Side-chain preferences of a minibinder against a DUF3168 protein

The surface that the minibinder covers on its target, a DUF3168 domain-containing protein from Micrococcales, is formed by β-strands and the loops around them. It displays aromatic and aliphatic side chains, prolines, glycines and several acidic groups. The binder has four strands followed by a short helix.

Target sequence: MTTGVGMYPSIGAATAAVKTAVHAAVISALAADPDGVEVAFGFVWPPPHLWDIVAVTSTRTTPGDGTVSPNRRRQMTVYQDLSVLSFRVTDDEQVVHDRAYAILAAIDEHLREDPTLDGAVLWVLSDDVASDGATTEEDAGQGRVCEIAVTYAAQIIVTR

Starting binder sequence: SIETEEYVFPLRHRGQKYIITVYIIHDPETDEHFVEVISRDANTGEVLSDSFRQVTADQVERLR

All structures and outcomes described here are computational predictions, untested by experiment. Each mutant is built on and compared with the reference, the best design up to that point, which is initially the starting binder. Mutations always refer to the binder.

R12N changes a first-strand arginine that has no lasting contact with the target. With R12N installed, the design is predicted to be an equivalent binder, and the reference stands. The asparagine only grazes target Ala134, suggesting that neither side chain contributes much here.

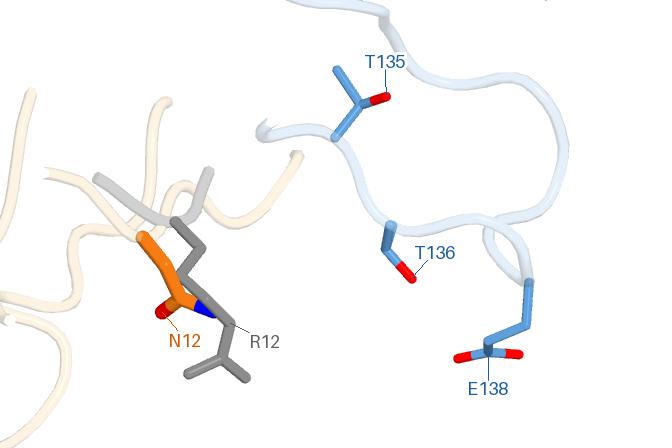
R12N with target Thr135, Thr136 and Glu138; in the close-ups, the old side chain is gray, the new one orange and target residues blue. These views use one predicted model apiece and draw its polar contacts as dashes; the text counts only contacts that most of the models share.

V35L enlarges a third-strand valine that does not consistently touch the target. Under V35L, the interface is predicted to become weaker, and the mutation is dropped. The binder can no longer be placed reliably, so contacts offer no explanation, although β-branched valine may suit the strand better than leucine does.

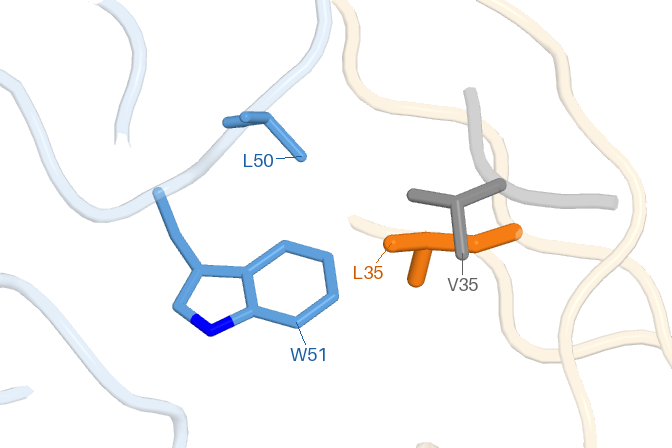
V35L with target Leu50 and Trp51.

Q16E puts a charge on the second strand, where the glutamine rests against target Trp45. It is expected to leave the stability of the complex about the same and is not kept. The glutamate makes no persistent contact, while binder Val37 now meets target Phe87, perhaps offsetting the loss.

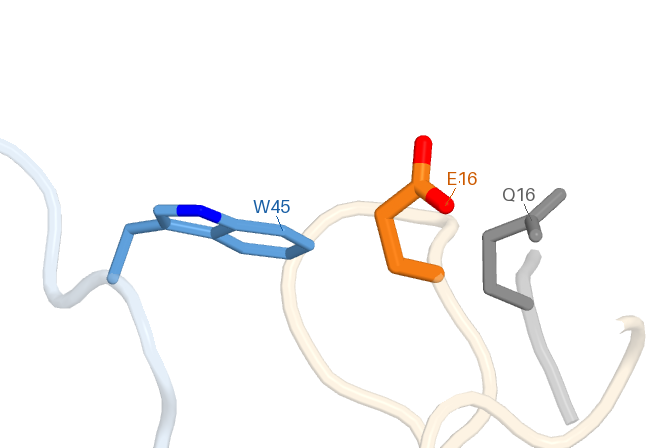
Q16E with target Trp45.

L63F replaces a helix leucine that lies against target Trp51 and Val89. The mutant is predicted to bind about as tightly as the reference, so leucine stays. Phenylalanine retains both partners, adds target Phe87 and Arg88, and forms a main-chain hydrogen bond with Val89; binder Val22 also reaches Phe87. Since these additions bring no clear benefit, leucine may already supply enough nonpolar surface.

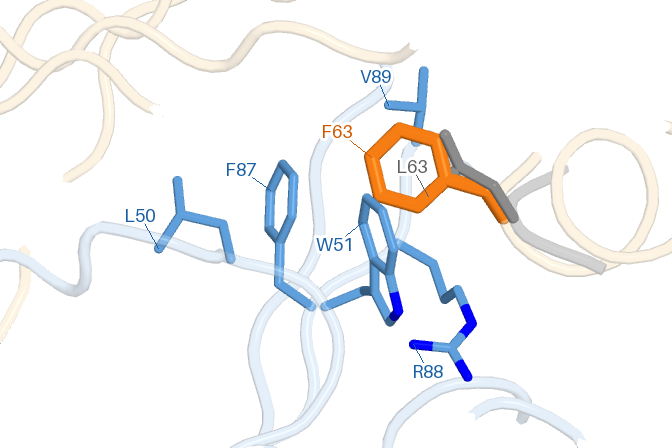
L63F with target Leu50, Trp51, Phe87, Arg88 and Val89.

L11E/R14F/R64N alters a leucine touching target Val145, an arginine that lies on target Phe43 and forms a salt bridge with Glu147, and the terminal arginine beside target Val89. In the model, the combination hurts binding severely and is discarded. No dependable binding geometry emerges. A carboxylate facing a nonpolar residue and the loss of the salt bridge are both plausible causes, but their effects cannot be separated.

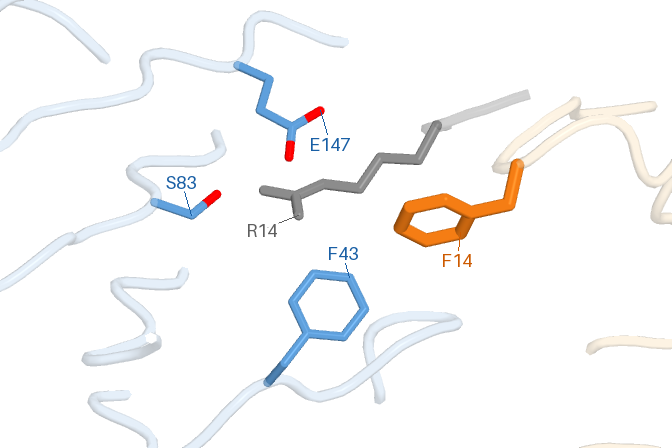
R14F with target Phe43, Ser83 and Glu147.

Y7N/P10I/V35A replaces a tyrosine on target Val89, a proline on target Glu138 and the third-strand valine that lacks a steady partner. With these installed, the design is predicted to be an inferior binder and is set aside. Its position on the target is uncertain. Lost aromatic packing or altered strand structure might be responsible, with no single mutation identifiable as the cause.

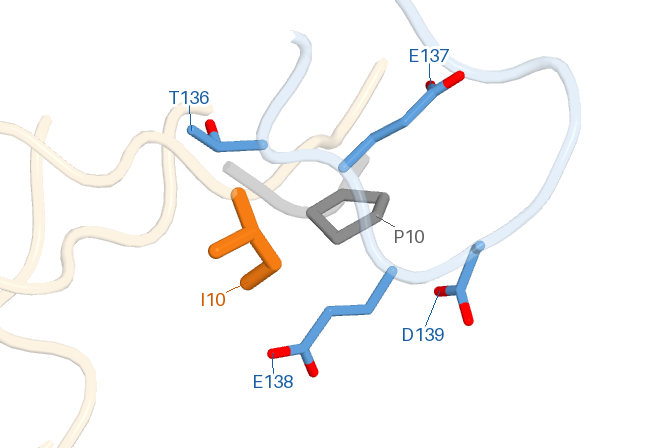
P10I with target Thr136, Glu137, Glu138 and Asp139.

Y7H/R12T/S51F changes the same tyrosine, the unengaged binder Arg12 and a serine that brushes target Pro48 and His49. Under these mutations, the modelled interface becomes neither stronger nor weaker, and none is retained. Histidine still lies on target Val89, threonine skims target Thr135, and phenylalanine finds no stable partner. A smaller ring thus appears tolerable at binder position 7.

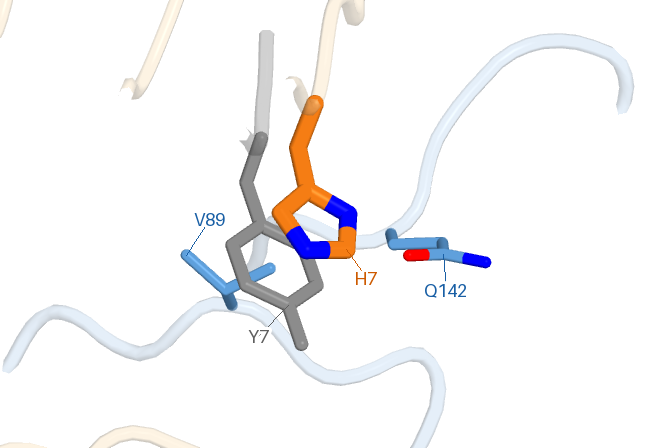
Y7H with target Val89 and Gln142.

S39E lengthens and charges a third-strand residue that touches target Pro46. The complex is expected to be about as stable as before, and the reference is unchanged. The binder shifts, setting the glutamate against target Trp45, which binder Tyr18 leaves. Binder Phe9 and Val22 gain target Arg144 and Trp51, respectively, and binder Arg14 forms a salt bridge with target Asp81. The rearrangement seems to trade contacts of similar value.

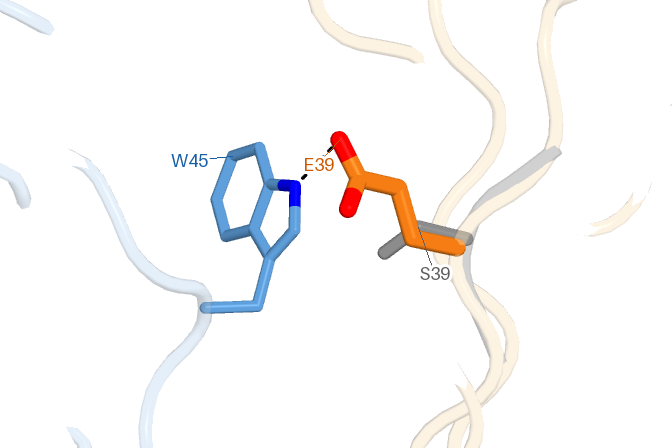
S39E with target Trp45, the old binder superimposed on the new pose.

S49I replaces a fourth-strand serine that also contacts target Pro46. By prediction, it leaves the binder holding the target about as tightly, and it is not adopted. Isoleucine meets the same proline and nothing new, so its extra bulk probably goes unused.

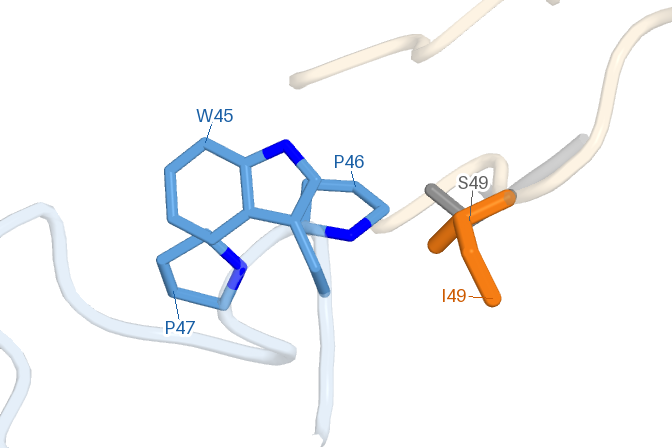
S49I with target Trp45, Pro46 and Pro47.

H13V/Q16Y/V55I changes a histidine hydrogen-bonded to target Glu147, the glutamine on target Trp45 and a loop valine on target Trp51. Evaluated together, they neither help nor hurt predicted binding and are not carried forward. Binder Val13 exchanges the hydrogen bond for packing with target Leu85, while the tyrosine has no regular partner and the isoleucine scarcely reaches target Trp51. Binder Leu48 picks up target Pro47. Gains and losses may roughly cancel.

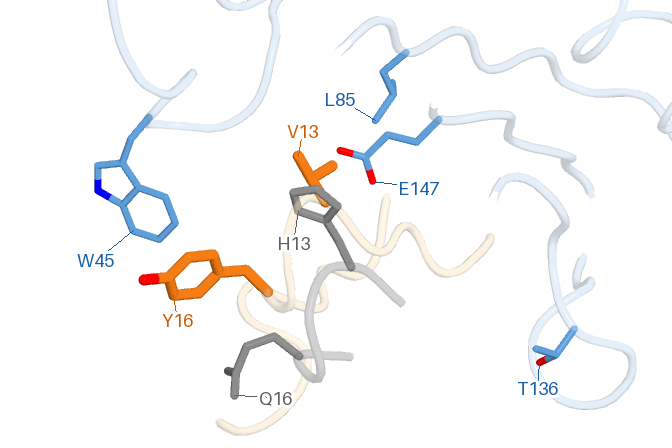
H13V/Q16Y with target Trp45, Leu85, Thr136 and Glu147.

F9Q/R53P/L63Y replaces a phenylalanine lying across target Phe87, Gly141, Gln142 and Gly143, an arginine that touches and hydrogen-bonds to target His49, and the leucine on target Trp51 and Val89. With all three installed, the design is predicted to be a far poorer binder and is rejected. The model settles on no convincing complex. Removing the phenyl ring and putting proline in a strand could each be costly, and a contribution from the tyrosine cannot be excluded.

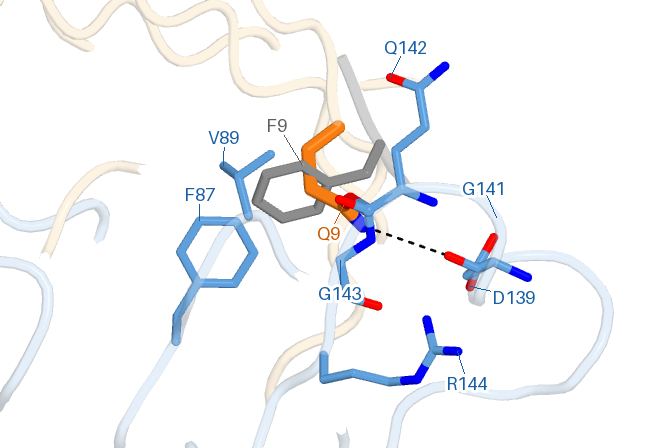
F9Q with target Phe87, Val89, Asp139, Gly141, Gln142, Gly143 and Arg144.

L63P changes only the helix leucine that contacts target Trp51 and Val89. Under L63P, the computed interface becomes much weaker, so leucine remains. No reliable placement is found. Proline lacks an amide hydrogen and restricts the backbone, so it probably distorts the helix and removes packing that either leucine or phenylalanine can provide.

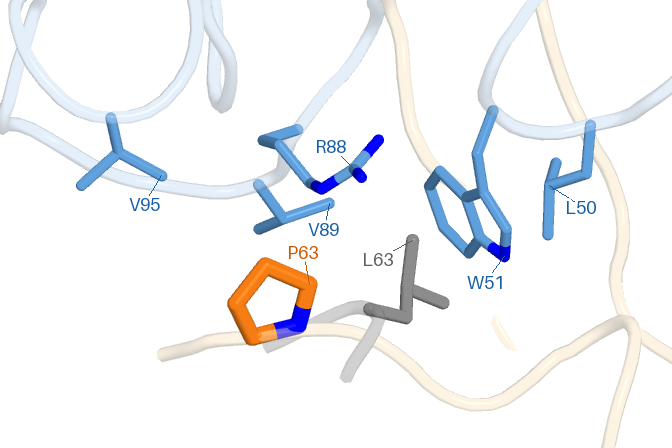
L63P with target Leu50, Trp51, Arg88, Val89 and Val95.

L11W enlarges the first-strand residue that touches target Val145. It is expected to strengthen the complex, and this mutant becomes the reference. Tryptophan keeps that contact and extends to target Leu85. Its broad indole ring probably covers more of the nonpolar face of the target's strands than leucine can.

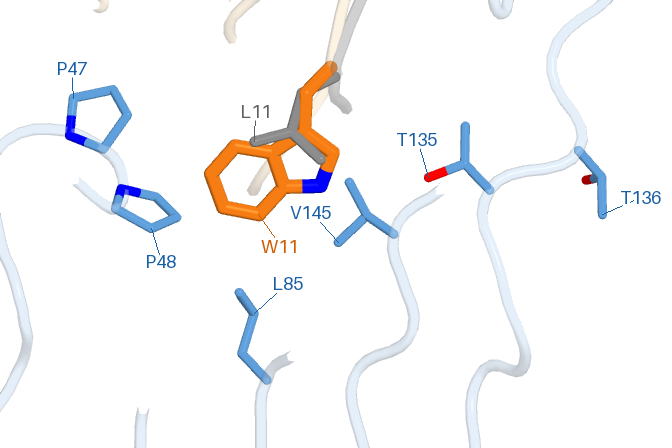
L11W with target Pro47, Pro48, Leu85, Thr135, Thr136 and Val145.

Q16G/V22L/L48V alters a second-strand valine that sits on target Phe87 and Val89, along with a glutamine and a leucine that have no stable target contact in the new reference. The mutant is predicted to bind far less tightly and is discarded. Binder Leu22 only grazes the valine's partners, and the other two positions remain unengaged. Contacts appear between binder His13 and target Trp45, and from binder Ser39 and Ser49 to target Pro46, without compensating. A poorly fitting leucine, a strand loosened by glycine, or both could explain the loss.

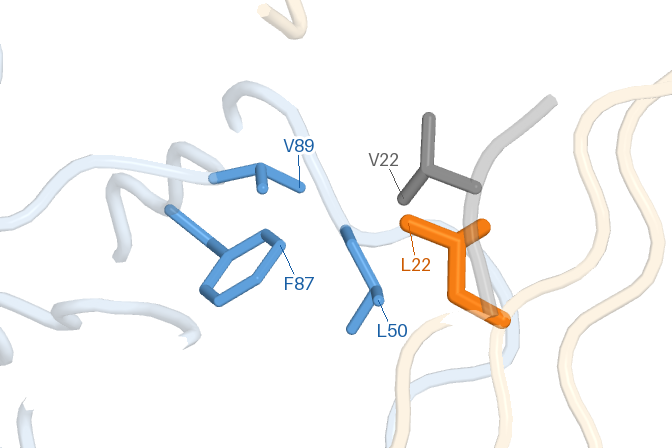
V22L with target Leu50, Phe87 and Val89.

L48F places a ring on the fourth strand, at the leucine that lacks a steady target partner. It neither helps nor hurts computed binding and is not kept. Phenylalanine is likewise unengaged, which probably accounts for the indifference.

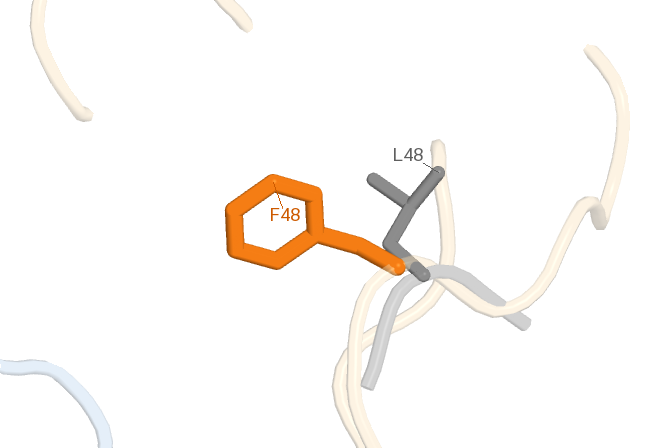
L48F, the old binder superimposed on the new pose, with no target residue near enough to draw.

S51V replaces a fourth-strand serine that makes no persistent target contact in this reference. With S51V installed, the design is predicted to be a superior binder, and the reference now carries L11W/S51V. The valine packs against target Pro46. A compact, β-branched side chain plausibly suits both the strand and the proline ring, whereas phenylalanine, tried here with other mutations, finds no such contact.

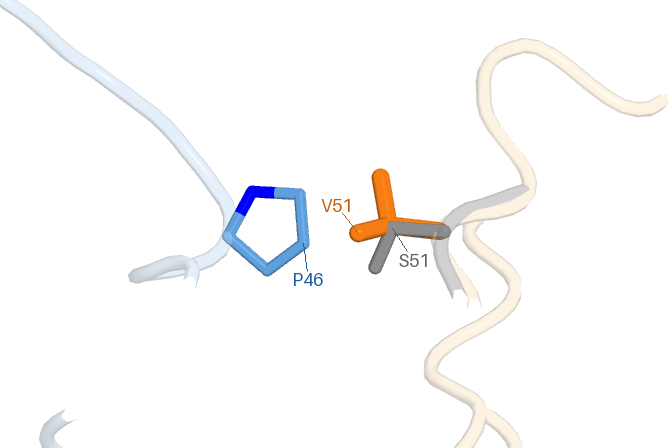
S51V with target Pro46, the old binder superimposed on the new pose.

V8T/H13R/R53A changes a valine whose backbone hydrogen-bonds to target Gln142, a histidine that touches target Phe43 and hydrogen-bonds to Glu147, and an arginine now on target Pro48. Under these mutations, the predicted interface becomes stronger, and all three join the reference. Threonine preserves the backbone bonding and alanine still meets the proline. Binder Arg13 lies against target Phe43 and Glu147, forming a salt bridge with the latter. Binder Val51 gains target Pro48 and binder Gln54 a backbone hydrogen bond to target His49, while binder Phe9, Val22 and Val37 lose target Phe87. The charge pair is an attractive explanation, but no mutant isolates it.

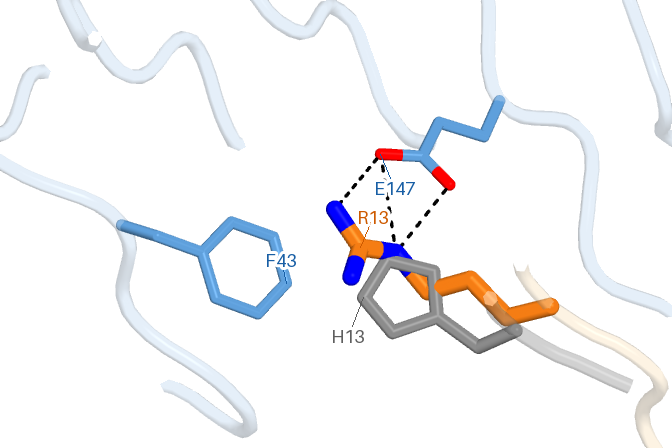
H13R with target Phe43 and Glu147.

Y7R replaces the tyrosine, now resting on target Val89 and Gln142, with a flexible, positively charged residue. It is expected to weaken the complex, and tyrosine is retained. Arginine keeps both partners, but binder Thr8 loses its main-chain pairing with target Gln142. Binder Phe9 leaves target Gly141 and gains Phe87 and Arg144, and binder Val22 regains target Phe87. A ring at position 7 may help hold the first strand against this target loop.

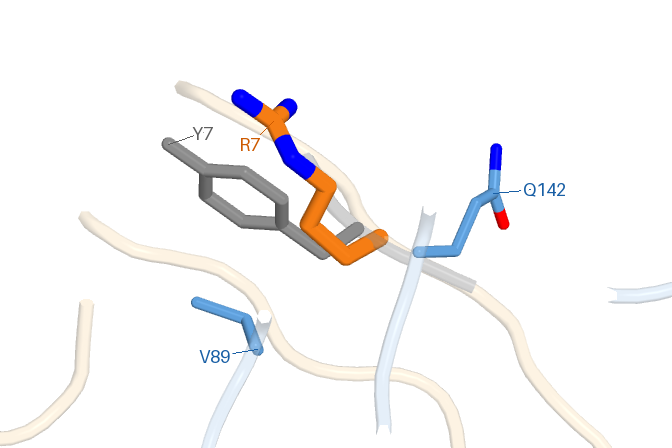
Y7R with target Val89 and Gln142.

The best design overall carries V8T/L11W/H13R/S51V/R53A. It is predicted to bind far better than the starting binder, and its interface is modelled with confidence.

Final binder sequence: SIETEEYTFPWRRRGQKYIITVYIIHDPETDEHFVEVISRDANTGEVLSDVFAQVTADQVERLR

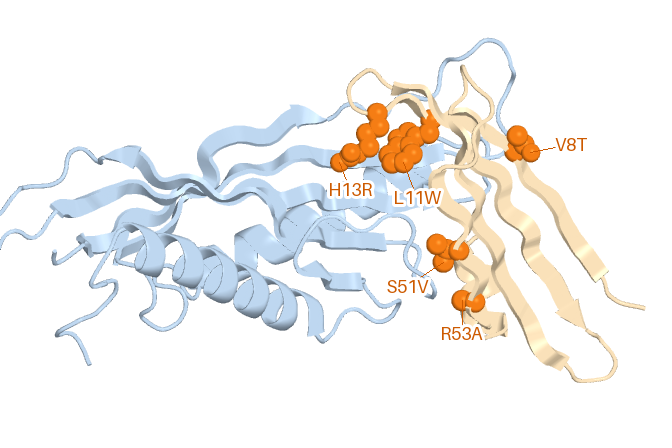
The whole final complex, with the target pale blue, the binder pale orange and side chains that differ from the start as orange spheres.

The predictions favor a binder whose first strand pairs with target Gln142 through the backbone of position 8, flanked by rings at position 7, on target Val89, and position 9, across target Gly141 to Gly143. The best-isolated preferences are tryptophan at position 11, which in the final complex covers target Trp45, Leu85 and Val145, and valine at position 51, against target Pro46 and Pro48. Arginine at position 13, opposite target Glu147, is favored as part of a combination that includes alanine at position 53. In the helix, position 63 calls for a substantial nonpolar side chain, leucine or phenylalanine, against target Trp51 and Val89.

The predictions disfavor proline at binder position 63, arginine at position 7 and leucine at position 35, where the valine ultimately contacts target Trp51. Evidence from combined mutations alone also counsels against an acid at position 11, glutamine at position 9, leucine at position 22, and new glycine or proline residues within strands. Added bulk at positions 39, 48 and 49 brings no predicted gain, so a larger side chain appears worthwhile only where the target offers a matching surface.